# Mutating a nanobody against a Mut7-C RNAse domain-containing protein

The target was a Mut7-C RNAse domain-containing protein from Syntrophus, possibly just one domain of it.

Target sequence: MSKEENIKFITDINLGKLALRLRILGYDTLFYRGMAGLKFLEKAQEEKRIVLTRKRDLIKRQFQGVIQIVESDRVEKQIEEVLEKLVLEPIPAKYFSICLKCNAPLQEVLKEEILNRVPTYVFDHYSRFMACPQCEAVYWPGTHIQNAWKWIKALHIPTHHH

Starting nanobody, numbered sequentially rather than by an antibody scheme: DVQLVESGGGLVQPGGSLRLSCAASGRTVSDYAMGWFRQAPGKEREFVVAIDVDGFTKDAVSLEGRFTISRDNAKNTVYLQINSLRPEDTAVYYCASDDDPLGLLMELPSDYDYWGQGTLVTVSS

The two are predicted to dock like this:
Amino acid sequence: MSKEENIKFITDINLGKLALRLRILGYDTLFYRGMAGLKFLEKAQEEKRIVLTRKRDLIKRQFQGVIQIVESDRVEKQIEEVLEKLVLEPIPAKYFSICLKCNAPLQEVLKEEILNRVPTYVFDHYSRFMACPQCEAVYWPGTHIQNAWKWIKALHIPTHHH
Amino acid sequence: DVQLVESGGGLVQPGGSLRLSCAASGRTVSDYAMGWFRQAPGKEREFVVAIDVDGFTKDAVSLEGRFTISRDNAKNTVYLQINSLRPEDTAVYYCASDDDPLGLLMELPSDYDYWGQGTLVTVSS
Repeated sequence: MSKEENIKFITDINLGKLALRLRILGYDTLFYRGMAGLKFLEKAQEEKRIVLTRKRDLIKRQFQGVIQIVESDRVEKQIEEVLEKLVLEPIPAKYFSICLKCNAPLQEVLKEEILNRVPTYVFDHYSRFMACPQCEAVYWPGTHIQNAWKWIKALHIPTHHH
Repeated sequence: DVQLVESGGGLVQPGGSLRLSCAASGRTVSDYAMGWFRQAPGKEREFVVAIDVDGFTKDAVSLEGRFTISRDNAKNTVYLQINSLRPEDTAVYYCASDDDPLGLLMELPSDYDYWGQGTLVTVSS
């Protein structure tokens, strides 16, 4: 049983970039499009999600679960802070498995299933596609995936493991 | 230093069209997410449309597809095409650039690091 495989997050509206970085690493991360408050915590409780927020006064509220205050203001440091403080080691097999738009698991699709859903140059130059069954977004190993790999290769894995 | 300079604003009639330009210096527009925002008098700055490093675009649903972003990499310039102009489109329009090297599409003003000074679009009533 792997606890890292079952961990779910929720971020408030001010941590959208952090939510996307966590999704890139394969973590189920709900991006709550509102300020951190009572309804935010109720959503987190209902779905058993670890709360990520910059609002320290939420610690004063009743909440059954984990609230992790995110102290860094730059997303590159925020992701390292979360991984370090929660003692998480990302699983490479889960990279790029979560829809960046809607948080649903991605599915591999055949090239003919995405005809006319991507630019012609993409269709002509790539052969492997992932699609979101919920929002119909299509993903391929383009520029943003290459940029994400550069980031992952430079990512400082928590030092307490090494 | 990164600078963004908008141009192309002016007075237009309802139903008309306008193309705004955003000339960038100090960075290559195709390497970063770029966006257009607007601010009407007495209102908060709101998202209009953005483009990511892979060329994907997303516009605000409330604008009903009347706003289109594009870029010309040779001129290092981003454009906003505004069609079917309405009086409620009267606003200062801002070009913005996100400093995050991932280049993912972002929709909030707080997600963008560099901003132009804006260009005024006035649609007569």

All structures and binding outcomes described here were computed, not measured.

## Step 1: Leu104 to Asp

Leu104, in the binder's CDR3, lay against the target's Leu20, Leu100 and His144. With Asp in its place, predicted recognition of the target was far poorer. The variant could not be placed reliably, probably because a carboxylate is costly to bury beside two leucines. The starting design remained the parent.

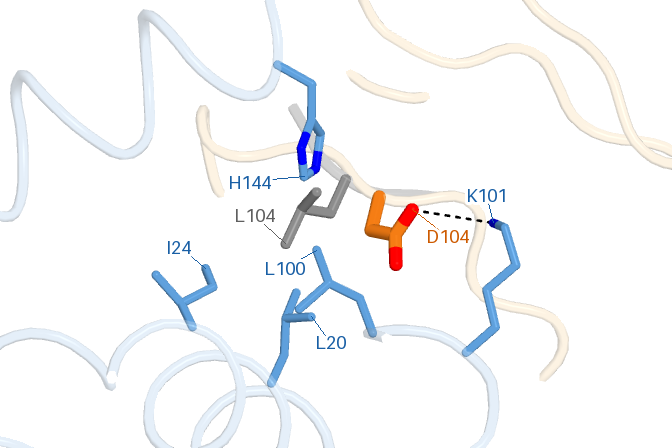
Leu104 to Asp, with the old side chain gray, the new one orange, and target residues including Leu20, Leu100 and His144 blue. Only one of the repeated predictions is pictured each time, with dashes for its possible hydrogen bonds; the description keeps to bonds found in a majority of the models.

## Step 2: Asp100 to Gln

The binder's Asp100, also in CDR3, formed a salt bridge with Arg21 on a target helix. Changing it to Gln hurt predicted binding badly, and the parent was kept. No dependable binding mode emerged. An amide can hydrogen-bond to arginine but cannot balance its charge, which may have been what mattered.

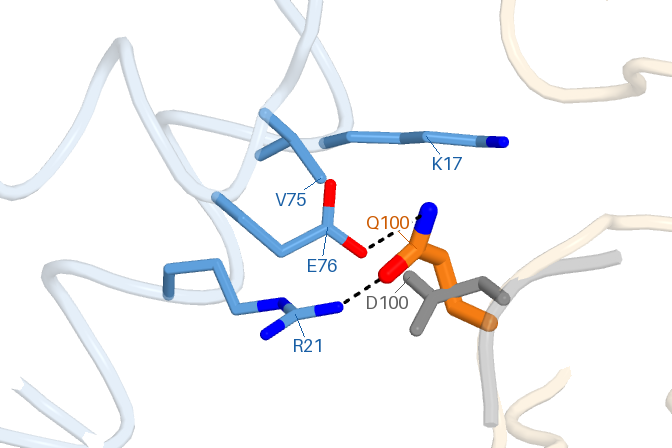
Asp100 to Gln, with the target's Lys17, Arg21, Val75 and Glu76.

## Step 3: Asp54 to Thr and Phe56 to Ile

In CDR2, Asp54 hydrogen-bonded to the backbones and side chains of the target's Thr143 and His144, and through its own backbone to target Tyr121. Binder Phe56 rested on target Trp140. With Thr and Ile at these positions, predicted affinity went sharply down, and both were discarded. The complex had no convincing geometry. Losing the carboxylate was a plausible cause, although the two mutations could not be separated.

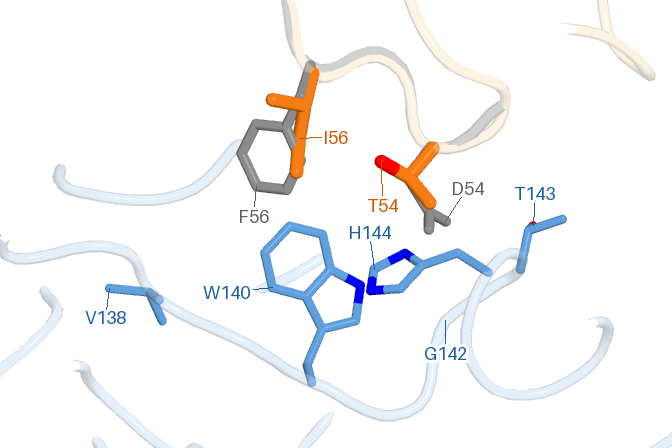
Asp54 to Thr and Phe56 to Ile, overlaid on the parent's pose beside the target's Trp140, Thr143 and His144.

## Step 4: Val53 to Ile, Phe56 to Val and Asp98 to Ser

The binder's Val53 touched the target's Thr143 and His144, its Phe56 touched Trp140, and its Asp98, in CDR3, paired with Lys17. The computed call on replacing them with Ile, Val and Ser was worse, so the parent stood.

Ile53 kept only Thr143, Val56 reached target Pro119 as well as Trp140, and Ser98 merely grazed Lys17. Elsewhere, binder Leu108 met target Phe31, while binder Leu102 lost its backbone hydrogen bond to target Asn147. The lost polar contacts may have outweighed the added packing.

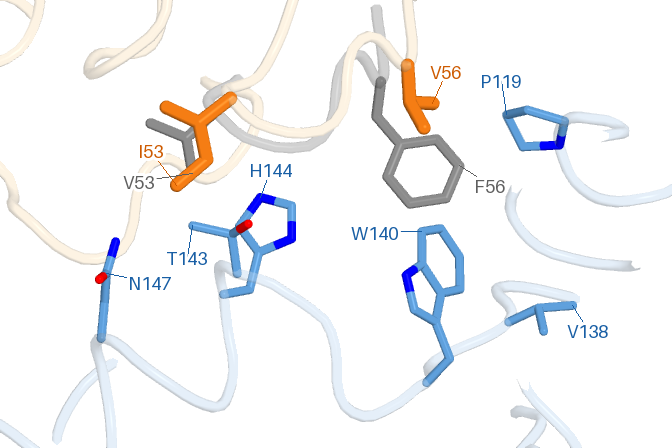
Val53 to Ile and Phe56 to Val, with the target's Pro119, Trp140, Thr143 and His144.

## Step 5: Asp100 to Asn

Binder Asp100, the partner of target Arg21, became Asn, which has nearly the same shape. The complex was predicted to be much looser than the parent's, and the mutation was dropped. It gave no trustworthy pose. With amides of both lengths faring poorly, the negative charge looked like the important feature.

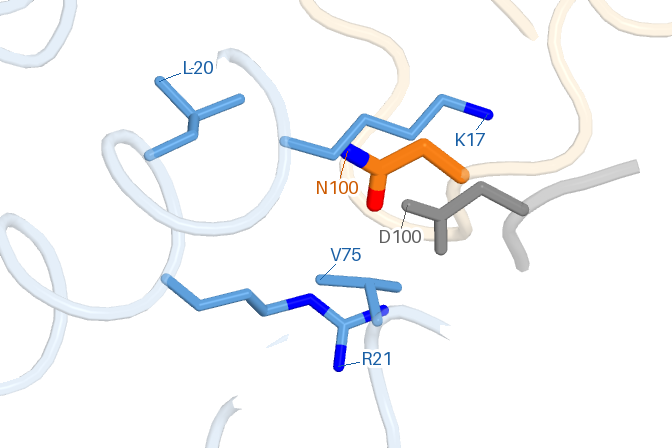
Asp100 to Asn, near the target's Lys17, Leu20, Arg21 and Val75.

## Step 6: Asp54 to Phe

Here Phe replaced the binder's Asp54, the hydrogen-bonding partner of target Thr143 and His144. Computed affinity turned out far lower, leaving the parent in place. The variant found no well-defined position on the target. A bulky ring unable to take over those hydrogen bonds presumably suited this polar site poorly.

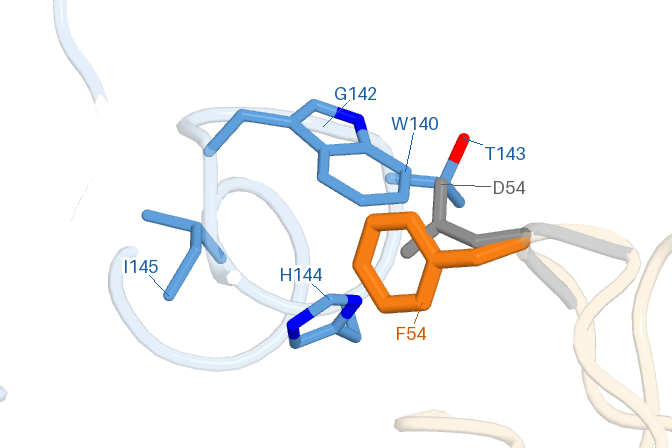
Asp54 to Phe, superposed on the parent's pose with the target's Trp140, Gly142, Thr143 and His144.

## Step 7: Val53 to Tyr

Val53 of CDR2 sat against the target's Thr143 and His144. In the Tyr variant, modelled recognition was much poorer, and the parent was retained.

The binder shifted, with Tyr53 touching only His144. Its Asp54 left target Gly142 and the Thr143 backbone and paired with target Lys101, while its Met106 met target Gly16. The large ring seemed to have levered its neighbor out of a favorable site.

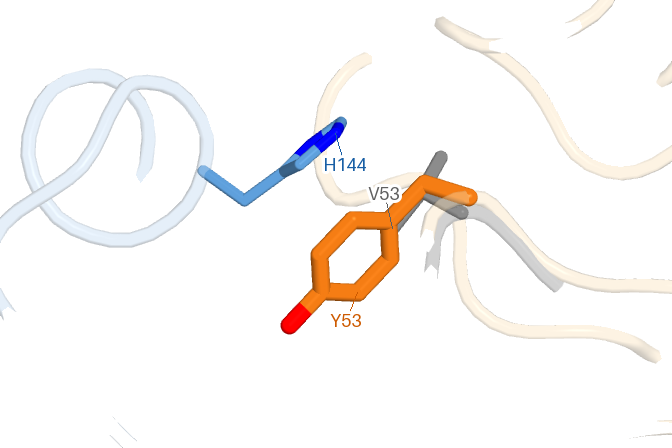
Val53 to Tyr beside the target's His144, with the parent laid onto the new pose.

## Step 8: Ser110 to His

Ser110, in CDR3, had no consistent contact with the target. Changing it to His helped predicted binding, and this variant became the parent.

His110 hydrogen-bonded to the backbone of Ile13 in a target loop. The binder's Asp52 and the backbone of its Gly103 also gained hydrogen bonds to target His144, although Asp54 lost touch with target Gly142. The benefit may have come as much from this resettling as from the local bond.

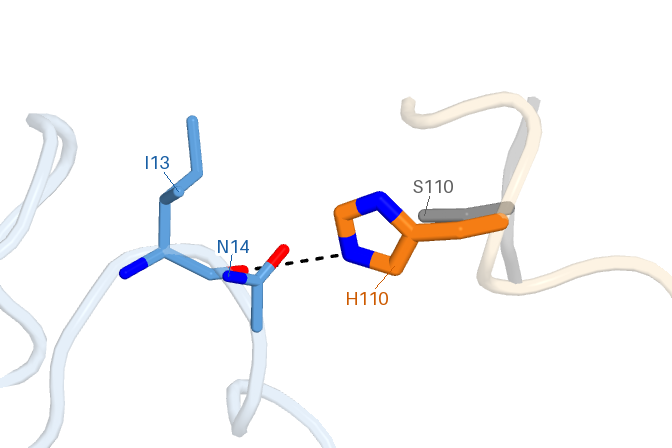
Ser110 to His, next to the target's Ile13 and Asn14.

## Step 9: Asp54 to Glu and Lys58 to Glu

Two CDR2 residues became Glu: Asp54, which held the target's Thr143 and His144, and Lys58, which had no regular partner. Predicted affinity went up, and both mutations joined His110 in the parent.

Glu54 preserved the hydrogen bonds to the Thr143 and His144 backbones, and Glu58 formed a salt bridge with target Lys101. A bridge from binder Asp99 to target Arg74 disappeared. Reversing a positive charge near a target lysine was an attractive explanation, but neither mutation was tested alone.

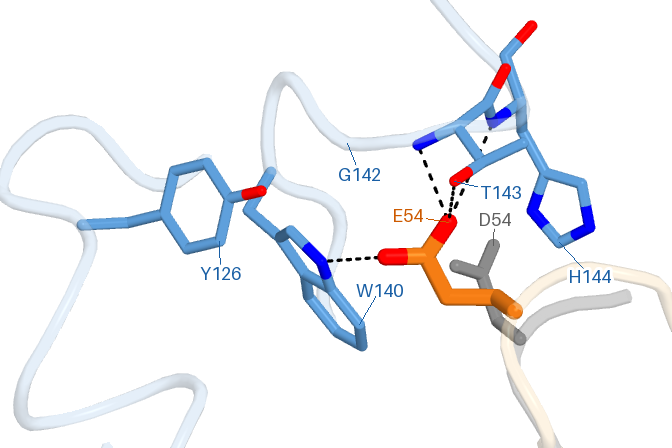
Asp54 to Glu, with the target's Trp140, Gly142, Thr143 and His144.

## Step 10: Asp52 to Ser, Asp98 to Thr and Leu104 to Phe

The parent's Asp52 hydrogen-bonded to target His144, its Asp98 paired with Lys17, and its Leu104 covered target Leu20, Leu100 and His144. The prediction for Ser, Thr and Phe at these positions was far worse, and the set was rejected.

Ser52 kept the hydrogen bond and Phe104 the same neighbors, but Thr98 let go of Lys17. Binder His110 lost its bond to Ile13, and binder Asp100 came close to the like-charged target Glu76. Poorer electrostatics may have contributed, even though the bridge from Asp99 to target Arg74 returned.

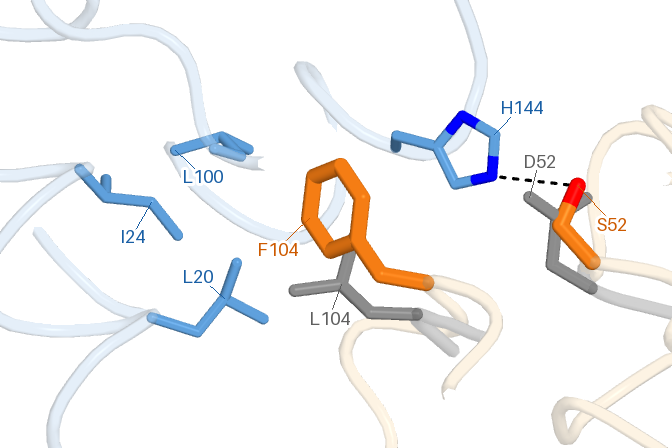
Leu104 to Phe and Asp52 to Ser, with the target's Leu20, Ile24, Leu100 and His144.

## Step 11: Leu102 to Tyr and His110 to Ile

In CDR3, Leu102 nestled against the target's Arg21, Asn147 and Ala148, and His110 bonded to the target's Ile13 backbone. With Tyr and Ile in their places, the complex was expected to be far looser, so neither was adopted. No reliable structure was obtained. Tyr may have crowded the helical surface, and an Ile side chain cannot hydrogen-bond, but their shares in the loss were unknown.

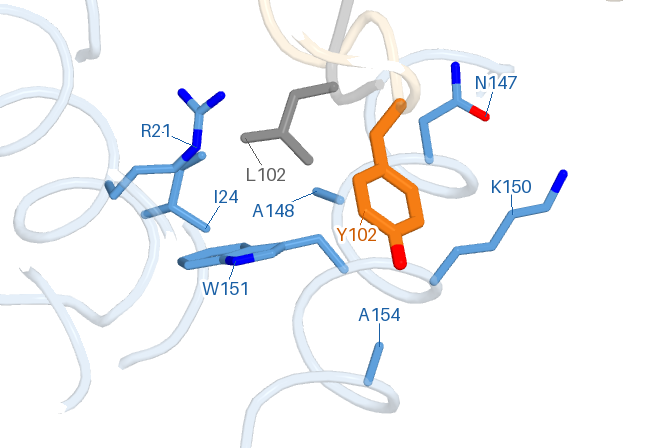
Leu102 to Tyr, among the target's Arg21, Ile24, Asn147, Ala148 and Trp151.

## Step 12: Asp98 to Glu, Pro101 to Tyr and Asp113 to Glu

The binder's Asp98 paired with target Lys17, its Asp113 just brushed that lysine, and its Pro101 backbone bonded to target Asn147. After both acids became Glu and the proline Tyr, modelled affinity turned out much lower. The parent stayed.

Both glutamates bridged to Lys17, and Tyr101 added contact with target His144. However, binder Glu54 lost part of its hold on Thr143 and His144, binder Leu102 lost its bond to Asn147, and binder Asp100 approached target Glu76. Removing the proline may have reshaped CDR3 at a cost the extra salt bridge could not repay.

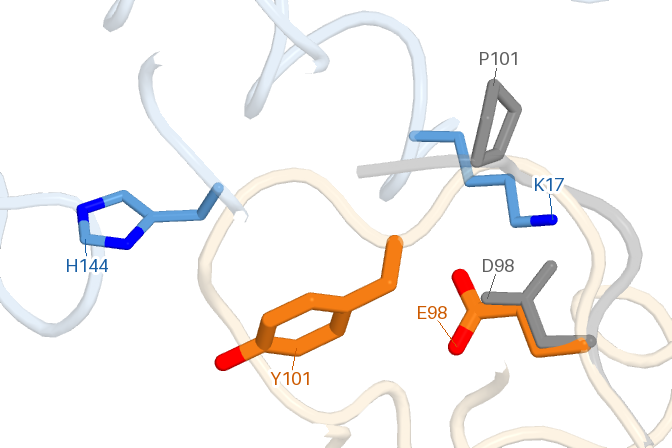
Pro101 to Tyr and Asp98 to Glu by the target's Lys17 and His144, with the parent overlaid on the new pose.

## Step 13: Leu104 to Phe and His110 to Ser

Binder Leu104, on the target's Leu20, Leu100 and His144, became Phe, while His110, bonded to target Ile13, reverted to Ser. Predicted recognition was poorer, and the parent was unchanged.

Phe104 kept the same partners, and Ser110 also reached the Ile13 backbone, so the local contacts did not explain the result. The losses lay elsewhere, between binder Glu54, Met106 and Asp111 and target Thr143, Leu20 and Lys17, respectively.

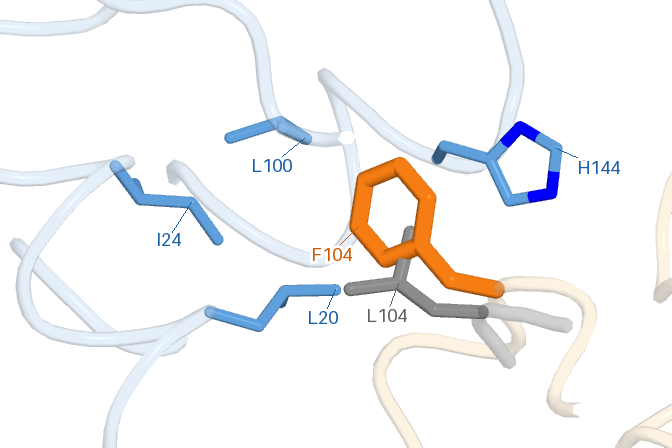
Leu104 to Phe, facing the target's Leu20, Ile24, Leu100 and His144.

## Step 14: Val53 to Pro and His110 to Ser

In the parent, Val53 leaned on target Thr143 and His110 held the target's Ile13 backbone. Substituting Pro and Ser hurt computed binding severely, and neither was kept.

Pro53 made no lasting contact, Ser110 hardly reached Ile13, and binder Leu102 lost its bond to target Asn147. Proline may have distorted CDR2, compounding the loss of a histidine that had been favorable on its own.

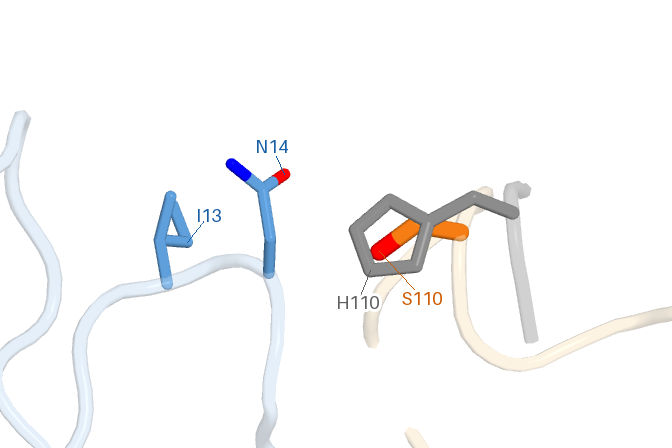
His110 to Ser, beside the target's Ile13 and Asn14.

## Step 15: Asp52 to Ala and Gly103 to Thr

Both binder residues faced target His144, Asp52 with a hydrogen bond and Gly103 with a glancing touch. With Ala and Thr there, predicted affinity fell steeply, and the pair was discarded. The binding mode was left uncertain. Ala could not supply the side-chain hydrogen bond, and Thr may not have fitted where glycine had; either could have been responsible.

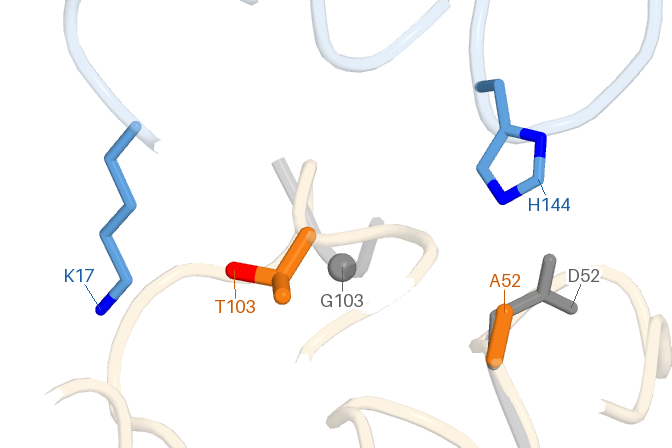
Gly103 to Thr and Asp52 to Ala, laid onto the parent's pose with the target's Lys17 and His144.

## Step 16: Phe56 to Met, Leu104 to Phe and Leu105 to Ile

In this parent, neither Phe56 nor Leu105 touched the target consistently, while Leu104 still lay on target Leu20, Leu100 and His144. The computed call on Met56, Phe104 and Ile105 together was better, and all three were carried forward.

Met56 settled against the target's Pro119 and Trp140, Phe104 kept the leucine's partners, and Ile105 stayed out of regular contact. Binder Met106 traded target Leu20 for Gly16, and binder Leu102 lost its bond to Asn147. Flexible Met may have fitted the two target rings well, but no variant isolated it. Phe104, present in two earlier setbacks, appeared at least tolerated.

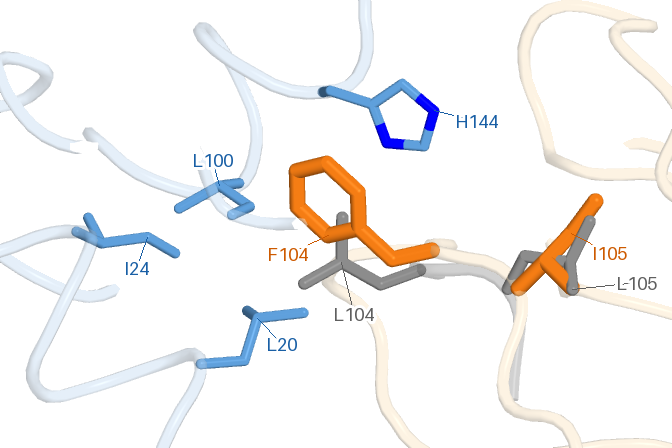
Leu104 to Phe and Leu105 to Ile, with the target's Leu20, Ile24, Leu100 and His144.

## Step 17: Asp99 to Ser and Leu102 to Arg

Binder Asp99 had no steady partner, whereas Leu102 lay against target Arg21, Asn147 and Ala148 and bonded through its backbone to His144. The complex bearing Ser99 and Arg102 was predicted to be much looser, so the parent stood.

Ser99 remained unengaged, and Arg102 kept only Arg21, placing two positive charges together. That repulsion and the lost packing probably outweighed a new salt bridge from binder Glu107 to target Arg33.

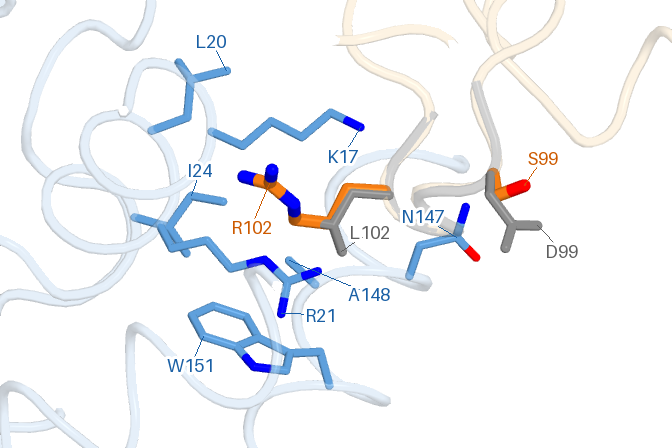
Leu102 to Arg and Asp99 to Ser, with the target's Lys17, Arg21, Asn147 and Ala148.

## Step 18: Glu54 to Arg, Asp99 to Glu and Leu108 to Ala

The binder's Glu54 hydrogen-bonded to target Tyr121, Thr143 and His144, its Asp99 was unpaired, and its Leu108 touched target Ile13. After their mutation to Arg, Glu and Ala, predicted affinity turned out far lower, and none was retained.

Arg54 bonded to the target's Val138 backbone and His144 side chain, abandoning the Thr143 and His144 backbones. Ala108 fell short of Ile13, and binder Asp52 lost its bond to His144. New bridges from binder Glu99 and Glu107 to target Arg74 and Arg33 apparently could not compensate.

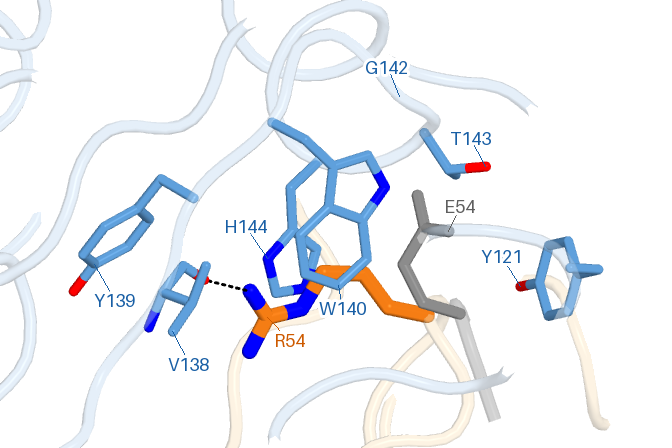
Glu54 to Arg, with the target's Tyr121, Val138, Trp140, Thr143 and His144.

## The resulting design and what the predictions favored

The best design came from step 16 and was predicted to bind far better than the start. It carried Asp54 to Glu, Phe56 to Met, Lys58 to Glu, Leu104 to Phe, Leu105 to Ile and Ser110 to His.

Final sequence: DVQLVESGGGLVQPGGSLRLSCAASGRTVSDYAMGWFRQAPGKEREFVVAIDVEGMTEDAVSLEGRFTISRDNAKNTVYLQINSLRPEDTAVYYCASDDDPLGFIMELPHDYDYWGQGTLVTVSS

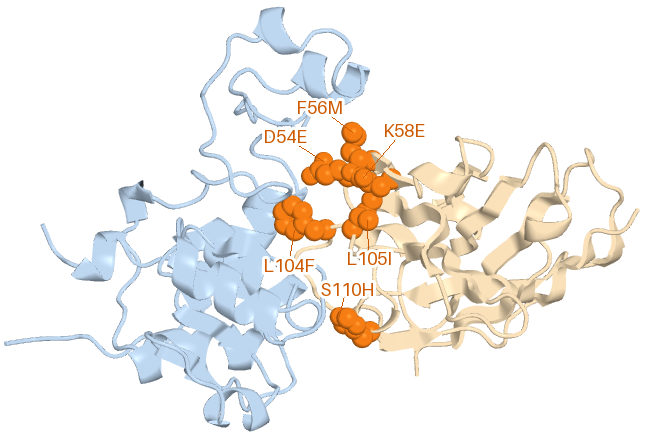
The whole final complex, with the target pale blue, the binder pale orange and the side chains that differ from the start as orange spheres.

The predictions favored well-placed acids around a hydrophobic center. In CDR3, that center was Leu102 against the target's Arg21, Asn147 and Ala148, and Leu or Phe at 104 against its Leu20, Leu100 and His144, with binder Met106 and Leu108 extending the packing. Binder Asp100 needed its charge opposite target Arg21, while Asp98 and Asp111 held target Lys17. His was preferred at 110, beside the target's Ile13 backbone, and was the only improvement made by a lone mutation.

In CDR2, the predictions favored Asp or Glu at 54 against the backbone of target Thr143 and His144, with a compact Val53 next to it. Support for Asp52 by target His144, Met56 on target Pro119 and Trp140, and Glu58 opposite target Lys101 was less direct, since those positions changed only in combinations.

They disfavored a carboxylate at binder position 104, a neutral amide at 100, and aromatic bulk at 53 or 54. Combinations placing Arg at 54, or Arg or Tyr at 102, also fared poorly. Extra salt bridges did not rescue predicted binding when the central contacts were disturbed.